# A nanobody against a nickel responsive regulator from Aeropyrum

Our target was a nickel responsive regulator from Aeropyrum. The site was a mostly helical surface, joined by a short stretch of strand and a neighbouring loop residue.

The target sequence: MVTVVSVSLPDHLVRKVDRAVEEYGFKSRSDLIKTALQTFLEDEDNKSSGSYRLIVVLSDHKSSPYVDKNIVGLIHSYSEELIALYHQILQGPYCITIAVVGGKDDWRTIVKKLRSLSGVLSVQSLPV

The starting binder, a 126-residue nanobody: QVQLQESGGGLVAAGGSLRLSCAASGNISFLLLMGWYRQAPGKERELVASIFYYFFTDYADSVKGRFTISRDNAKNTVYLAMASLKPEDTAVYYCAASPGYDLDLPPSDERQYDYWGQGTQVTVSS

Predicted starting complex, target first:
Amino acid sequence: MVTVVSVSLPDHLVRKVDRAVEEYGFKSRSDLIKTALQTFLEDEDNKSSGSYRLIVVLSDHKSSPYVDKNIVGLIHSYSEELIALYHQILQGPYCITIAVVGGKDDWRTIVKKLRSLSGVLSVQSLPV
Amino acid sequence: QVQLQESGGGLVAAGGSLRLSCAASGNISFLLLMGWYRQAPGKERELVASIFYYFFTDYADSVKGRFTISRDNAKNTVYLAMASLKPEDTAVYYCAASPGYDLDLPPSDERQYDYWGQGTQVTVSS
């Protein structure tokens, strides 16, 4: 069963959507929007599924010289089931830290705390 | 309660090598931060090398390129390989470790470390 919904979006966002449809091979605006909504809403569904969570952190250690230790220390301290942790120096002052945490971990709290750290540029997560 | 036991110290000629070991025993959790400090007579204790988790190593400028810190991934044991030793490396070397990390303190701050060994003497002769 399909329900039709209508939304109003700013013109500049619609143009970005149209470029993304072309660039990433979505079938339509609706396909892209559906995929984006499914990704967002899967976080709610995955609370009860016990699935693992991948967390990816980009950091700038020049502006905050302890940031990478703070990232690793925070993940280690607030995760009860840390499956994997990886750290790599990138070009310039940037580093990437990648963690896999268990299904019973409060990954939303971990992500929130990571985003508050000085020197953290982005934090992304997805179910795995 | 964790206890740290250093070994591998001794007397060595300048230009020589030593390998220090520090084994943790007792009520064991993963030791997130492990390191080596040293104290020469009449001087303040100083960081020599530290290893944070499995990734981040830090060295004092005076030992960079000559000393290597490493840890056994399966055990709470840390090593310090010392090469090209100089008389100024003469000191008591202390192992330090902590299962936790205080975000409000710098990583190199001695207050980060909950557990300390008794120390092992390294003497480098001219």

Nobody made or tested these binders; all the structures and outcomes were computed. Numbering ran sequentially along each chain, without antibody conventions.

At the start, the nanobody's CDR1 rested on target His76. CDR2 covered target Asp68, Lys69, Val72, Gly73 and the strand from Leu85 to His87, while CDR3 met target Tyr66, Lys69, Asn70 and Gly73. Each mutant was built on the running best and compared with it.

## Around the target's Lys69

We began with Asp58→Ser in CDR2, where the aspartate formed a salt bridge with target Lys69. In simulations of the complex, this mutant was predicted to bind less favorably than the running best, and it was dropped. No reliable pose emerged. Serine is uncharged, so the loss of the ion pair was the likely cause.

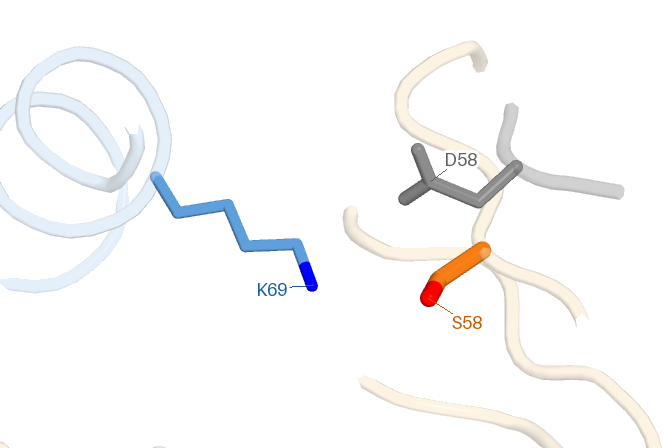
Asp58→Ser beside target Lys69, with the old side chain gray, the new one orange and target residues blue, as in all the close-ups. These views use one predicted model apiece and draw its polar contacts as dashes; only those that persist from model to model count as bonds in the text.

Next came Phe30→Asn, Leu103→Val and Pro107→Arg. The old residues lay against target His76, Asn70, and Tyr66 and Lys69, respectively. The bottom line was poorer predicted binding, with an uncertain placement, so the starting design stayed. Arginine may have been repelled by the target's lysine, although no substitution was tested separately.

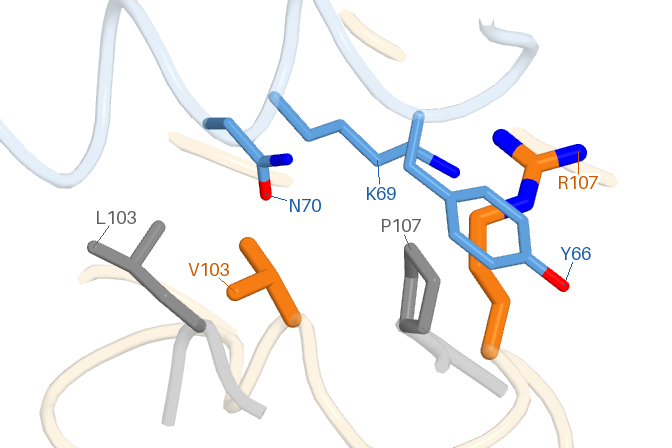
Pro107→Arg and Leu103→Val, overlaid on the earlier pose, with target Tyr66, Lys69 and Asn70.

Ser108→Asp changed a CDR3 residue with no steady target contact. Relative to the running best, it strengthened the modelled association and was carried forward. The aspartate made no lasting contact either, so contacts did not explain the gain. Longer-range attraction to target Lys69 was one possibility.

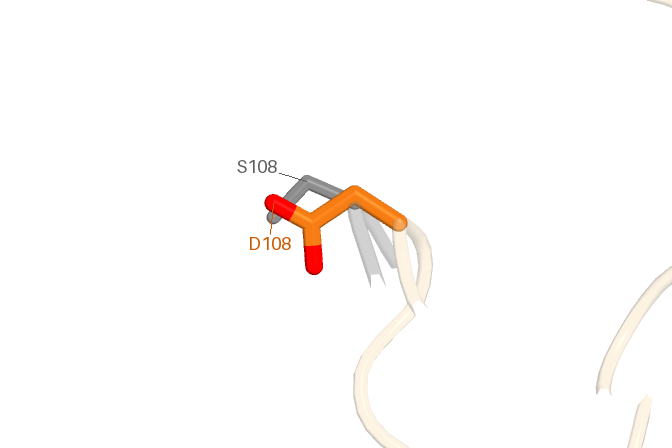
Ser108→Asp, with no target residue near enough to draw.

## The helical face and the adjoining strand

We then combined Phe30→Leu, Phe52→Met and Tyr101→Leu. Phe30 touched target His76; Phe52 covered target Lys69, Val72 and Gly73; and Tyr101 lay on target Gly73 and Asn70, hydrogen-bonding to the latter. The predicted effect on binding was an improvement, and all three were kept.

Leu30 only grazed target His76, and Met52 retained target Lys69 and Val72. Leu101 stayed on target Gly73 and gained a backbone hydrogen bond to target Ser77. Elsewhere, the binder's Tyr53 packed against and hydrogen-bonded to target His76, and its Asp108 hydrogen-bonded to target Tyr66. Perhaps shedding three aromatic rings let the loops settle differently against the helix.

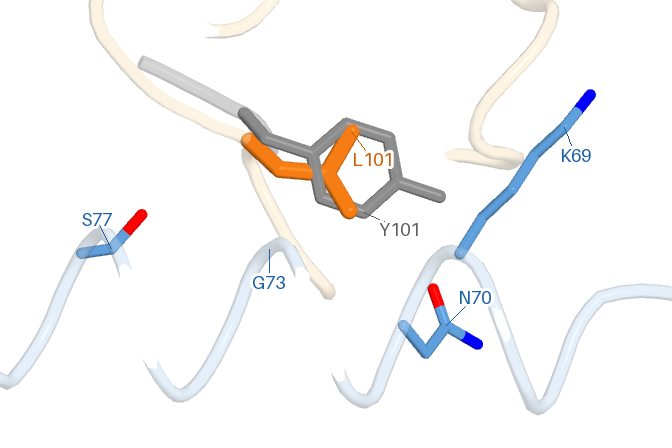
Tyr101→Leu with target Lys69, Asn70, Gly73 and Ser77.

Phe55→Ile, Gly100→Tyr and Pro106→Val followed. Phe55 spanned target Val72, Leu85, Tyr86 and His87, Gly100 brushed target Ser77, and Pro106 leaned on target Tyr66. With this mutant, binding was expected to increase, and it became the running best.

Ile55 kept all its partners except target Tyr86, Tyr100 packed on target Ser77, and Val106 remained on target Tyr66. The binder's Leu32 reached target Gly73, and its Asp108 traded the hydrogen bond to target Tyr66 for a salt bridge with target Lys69. The binder's Tyr53 lost its hydrogen bond. The added packing and ion pair plausibly outweighed those losses.

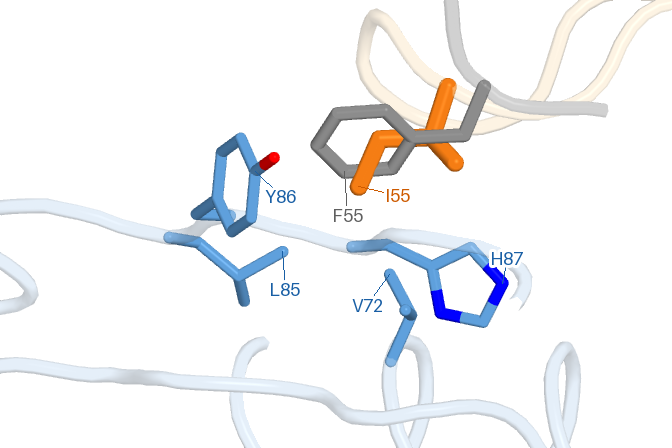
Phe55→Ile with target Val72, Leu85, Tyr86 and His87.

The next mutant carried Leu32→Gly, Pro99→Ser and Leu101→Gln. Leu32 covered target Gly73 and His76, Pro99 skimmed target His76, and Leu101 met target Gly73 and Ser77. The prediction was a much worse binder, and we set it aside. It had no dependable pose. Glycine has no side chain to pack with, and withdrawing both leucines from target Gly73 may have left that patch of helix poorly covered.

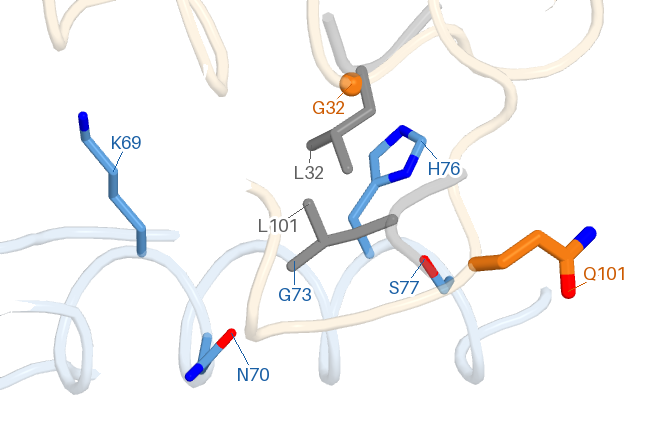
Leu101→Gln and Leu32→Gly, overlaid on the earlier pose, with target Asn70, Gly73, His76 and Ser77.

Pro99→Phe and Leu101→Ser revisited those CDR3 contacts, along with Pro107→Leu, where the proline touched target Tyr66 and Lys69. In simulations, the mutant was predicted to bind far less favorably, and it was discarded. Its position on the target was unresolved. Proline restricts the backbone, so replacing two may have loosened the loop, while serine offered little nonpolar surface.

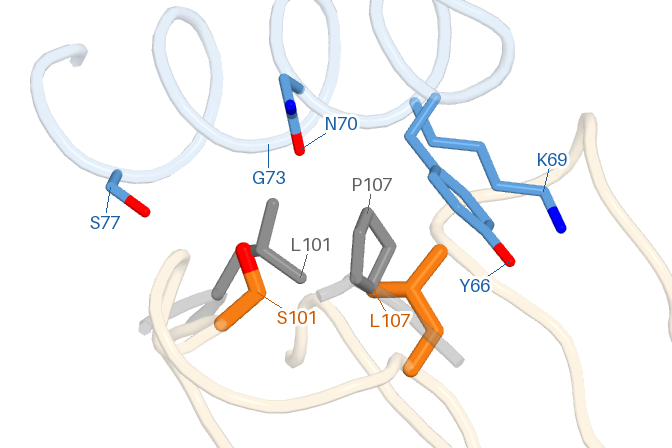
Pro107→Leu and Leu101→Ser with target Tyr66, Lys69, Gly73 and Ser77.

## Across CDR2 and CDR3

We turned to Tyr53→Asn, Pro107→Val and Asp108→Asn. Tyr53 lay against target His76, Leu82 and Leu85; Pro107 and Asp108 both met target Tyr66 and Lys69, the aspartate through its salt bridge. In short, predicted binding was much poorer, and nothing was kept. No convincing complex appeared. Losing both an aromatic ring beside the target's leucines and a charge beside its lysine could account for that.

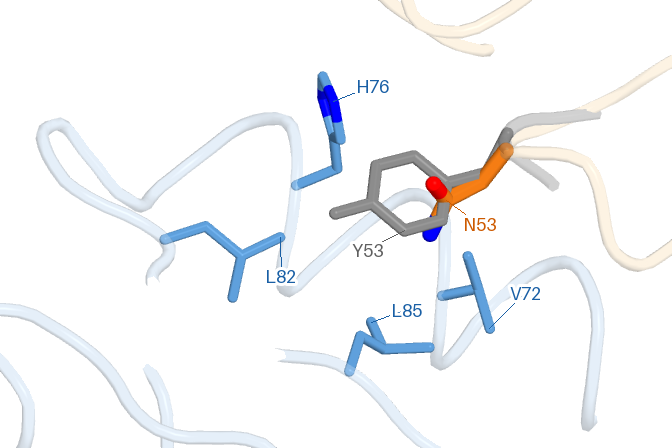
Tyr53→Asn with target Val72, His76, Leu82 and Leu85.

Tyr53→Leu altered the same aromatic contact, together with Asp58→Tyr at the salt bridge to target Lys69 and Val106→Arg beside target Tyr66. These greatly weakened the modelled association, so the running best stood. The pose was unreliable. Removing an acid and adding a base probably suited the lysine's surroundings badly.

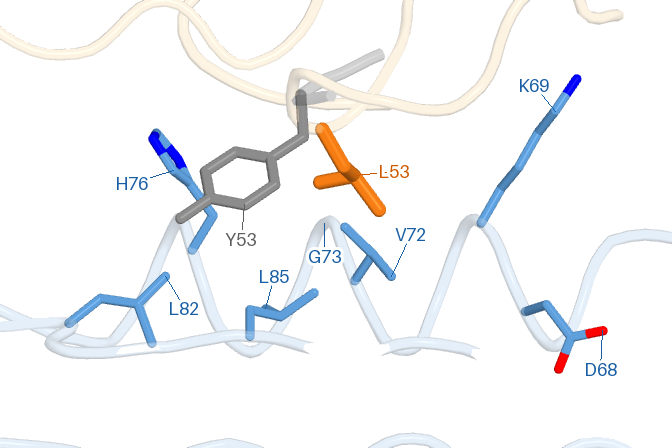
Tyr53→Leu, overlaid on the earlier pose, with target Val72, His76, Leu82 and Leu85.

Then came Leu32→Phe, Tyr100→Trp and Leu103→Gln. Leu32 sat on target Gly73 and His76, Tyr100 on target Ser77, and Leu103 on target Asn70 and Leu74. The computed effect on binding was a reduction, and the mutant was dropped.

Phe32 added target Val72, but Trp100 hardly reached target Ser77, and Gln103 kept only target Leu74. Backbone hydrogen bonds from the binder's Leu30 to target His76 and its Leu101 to target Ser77 disappeared, as did its Tyr53 contact with target Leu82. The bulkier rings may have held the loops away from the helix.

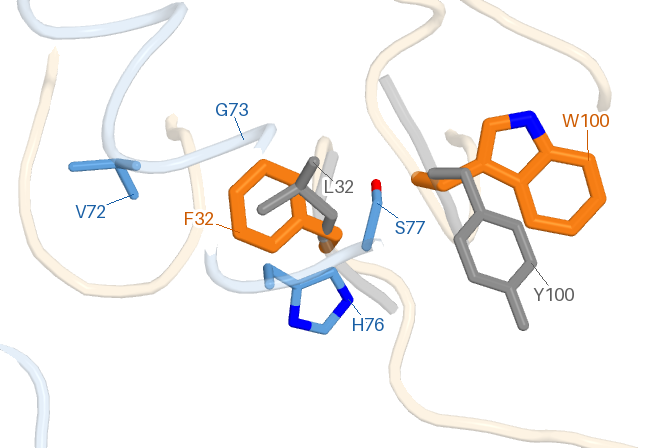
Leu32→Phe and Tyr100→Trp with target Val72, Gly73, His76 and Ser77.

Pro99→Leu, Leu101→Ile and Asp108→His changed the residues facing target His76, Gly73 and Ser77, and Tyr66 and Lys69, respectively. Binding was expected to fall sharply, and we kept the running best. The model could not place this mutant with confidence. Histidine is a poor replacement for an acid in a salt bridge, and the other substitutions may have reshaped the loop.

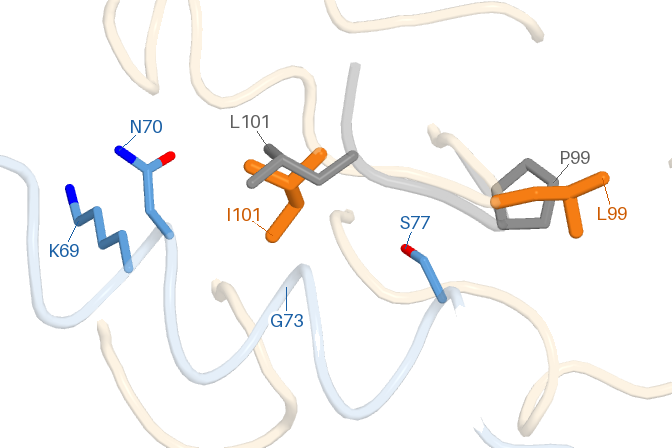
Leu101→Ile and Pro99→Leu, overlaid on the earlier pose, with target Asn70, Gly73 and Ser77.

Asp58→Glu and Asp108→Asn altered both salt bridges to target Lys69, while Leu103→Asp replaced the residue on target Asn70 and Leu74. The predicted result was a far worse binder, which went no further. No trustworthy pose remained. Glutamate preserved the charge but changed its reach, asparagine removed it, and an acid was probably a poor neighbour for target Leu74.

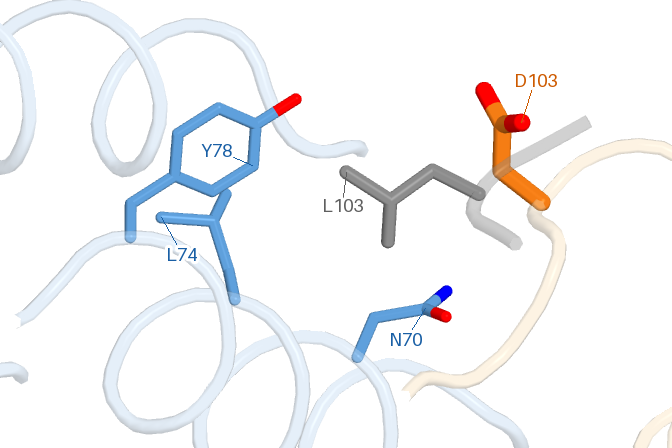
Leu103→Asp, overlaid on the earlier pose, with target Asn70, Leu74 and Tyr78.

Next were Met52→Leu, Phe56→Ile and Leu101→Tyr. Met52 touched target Lys69, Phe56 bridged target Asp68, Lys69, Val72 and His87, and Leu101 met target Gly73 and Ser77. In the modelled complex, this mutant bound much less favorably, and it was left behind. Its docking was uncertain. Tyrosine at 101 had been accommodated in the starting design, which cast some suspicion on CDR2, where isoleucine could hardly cover what the ring had.

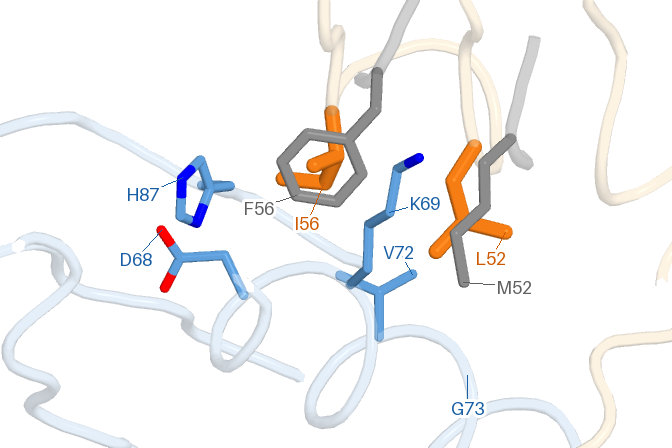
Phe56→Ile and Met52→Leu with target Asp68, Lys69, Val72, Gly73 and His87.

## The edges and centre of the binding surface

Leu33→Gly changed a CDR1 residue with no steady target contact. The bottom line was much poorer predicted binding, so it was not adopted. No firm pose was found, and direct contacts offered no explanation. Any role for the leucine was presumably indirect and tied to its surroundings in this design.

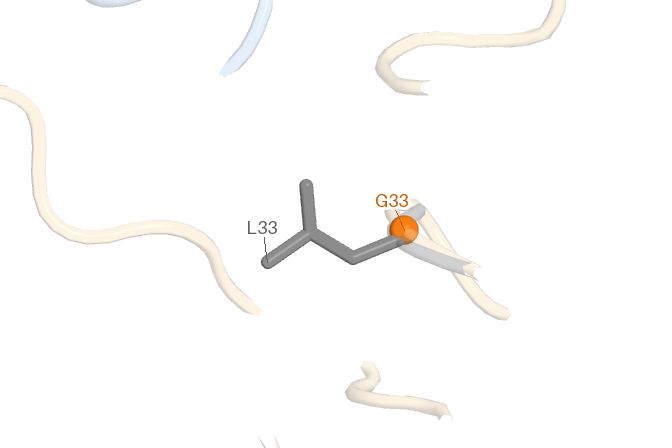
Leu33→Gly, overlaid on the earlier pose, with no target residue near enough to draw.

Ile28→Met also changed a CDR1 residue that made no lasting contact. It left the modelled association about the same, and the running best stayed. Methionine did not engage the target either, which probably explained the indifference.

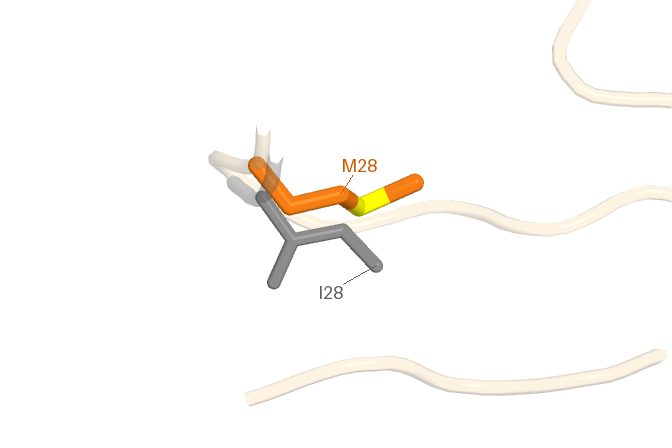
Ile28→Met, with no target residue near enough to draw.

Leu33→Gly returned alongside Tyr54→Asp and Ile55→Phe. Of the old residues, only Ile55 had steady partners: target Val72, Leu85 and His87. The predicted effect on binding was an improvement, and all three were carried forward.

Gly33 and Asp54 stayed clear of the target, while Phe55 recovered target Tyr86. The binder's Tyr53 regained its hydrogen bond to target His76 but left target Leu82, and its Leu103 moved from target Asn70 to Tyr78. Broader coverage of the strand may have helped. Since Leu33→Gly had fared so badly alone, its effect apparently depended on the accompanying substitutions.

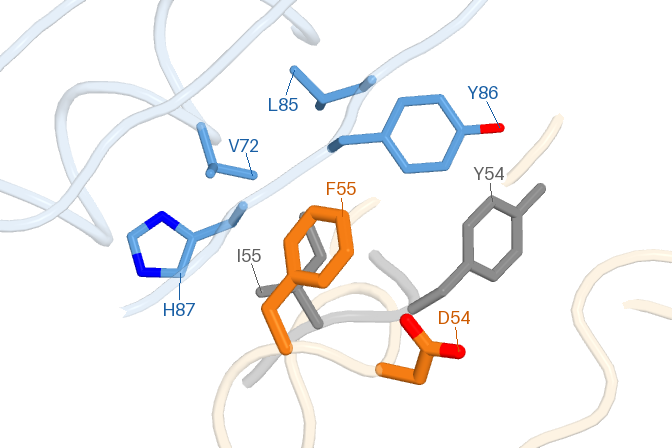
Ile55→Phe and Tyr54→Asp with target Val72, Leu85, Tyr86 and His87.

We also examined Tyr53→Trp, Leu103→Met and Pro107→Gly. Tyr53 packed on target Val72, His76 and Leu85 and hydrogen-bonded to the histidine. Leu103 lay on target Leu74 and Tyr78, and Pro107 on target Tyr66 and Lys69. Binding was expected to decrease greatly, and the mutant was rejected. It had no well-defined pose. Tryptophan lacks tyrosine's hydroxyl, and glycine may have slackened CDR3.

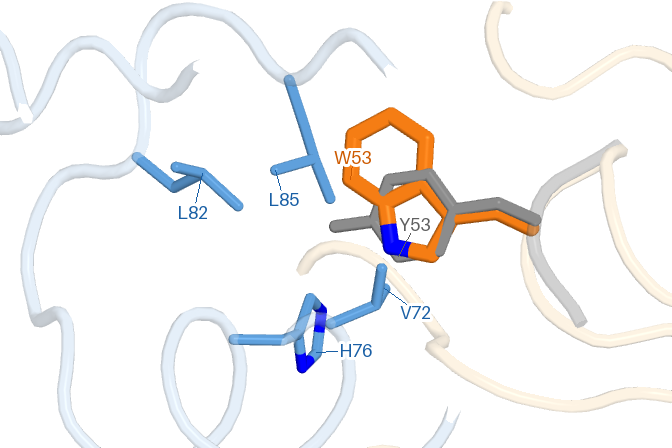
Tyr53→Trp with target Val72, His76, Leu82 and Leu85.

## What the target's surface asked for

The overall best was the mutant that added Leu33→Gly, Tyr54→Asp and Ile55→Phe. It also carried Phe30→Leu, Phe52→Met, Gly100→Tyr, Tyr101→Leu, Pro106→Val and Ser108→Asp. Its interface was modelled confidently, and its predicted binding was far better than the starting design's.

Its sequence: QVQLQESGGGLVAAGGSLRLSCAASGNISLLLGMGWYRQAPGKERELVASIMYDFFTDYADSVKGRFTISRDNAKNTVYLAMASLKPEDTAVYYCAASPYLDLDLVPDDERQYDYWGQGTQVTVSS

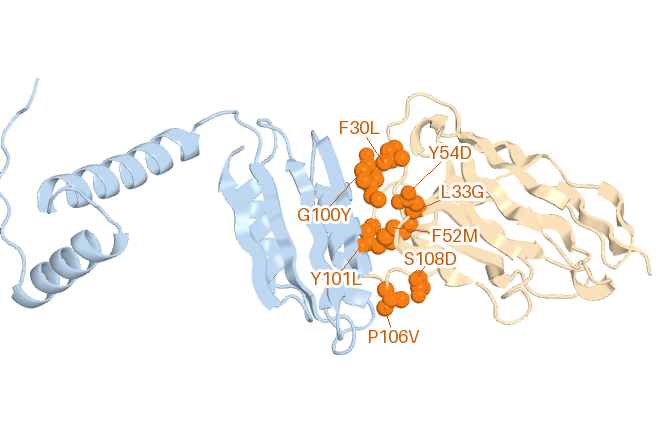
The whole final complex, with the target pale blue, the binder pale orange and side chains that differ from the start as orange spheres.

The predictions favored aspartates at binder positions 58 and 108, both pairing with target Lys69; each was supported by a single-substitution mutant. The remaining preferences were less certain because they came from combined changes.

In CDR2, the models favored Tyr53 against target His76 and Leu85, Phe55 and Phe56 over target Val72 and the strand, and flexible Met52 beside target Lys69. Along the helix, they favored moderately sized nonpolar residues: binder Leu32 and Leu101 over target Gly73, and Leu103 on target Leu74 and Tyr78. Binder Tyr100 covered target Ser77, and Val106 and Pro107 covered target Tyr66. Backbone hydrogen bonds from binder positions 30, 99 and 101 reached target His76 and Ser77.

The predictions argued against removing either acid, adding arginine near target Lys69, putting polar residues at binder positions 101 and 103, or crowding the helix with larger rings. Every mutant that replaced binder Tyr53, Pro99 or Pro107 was predicted to bind worse, so the models favored leaving those in place.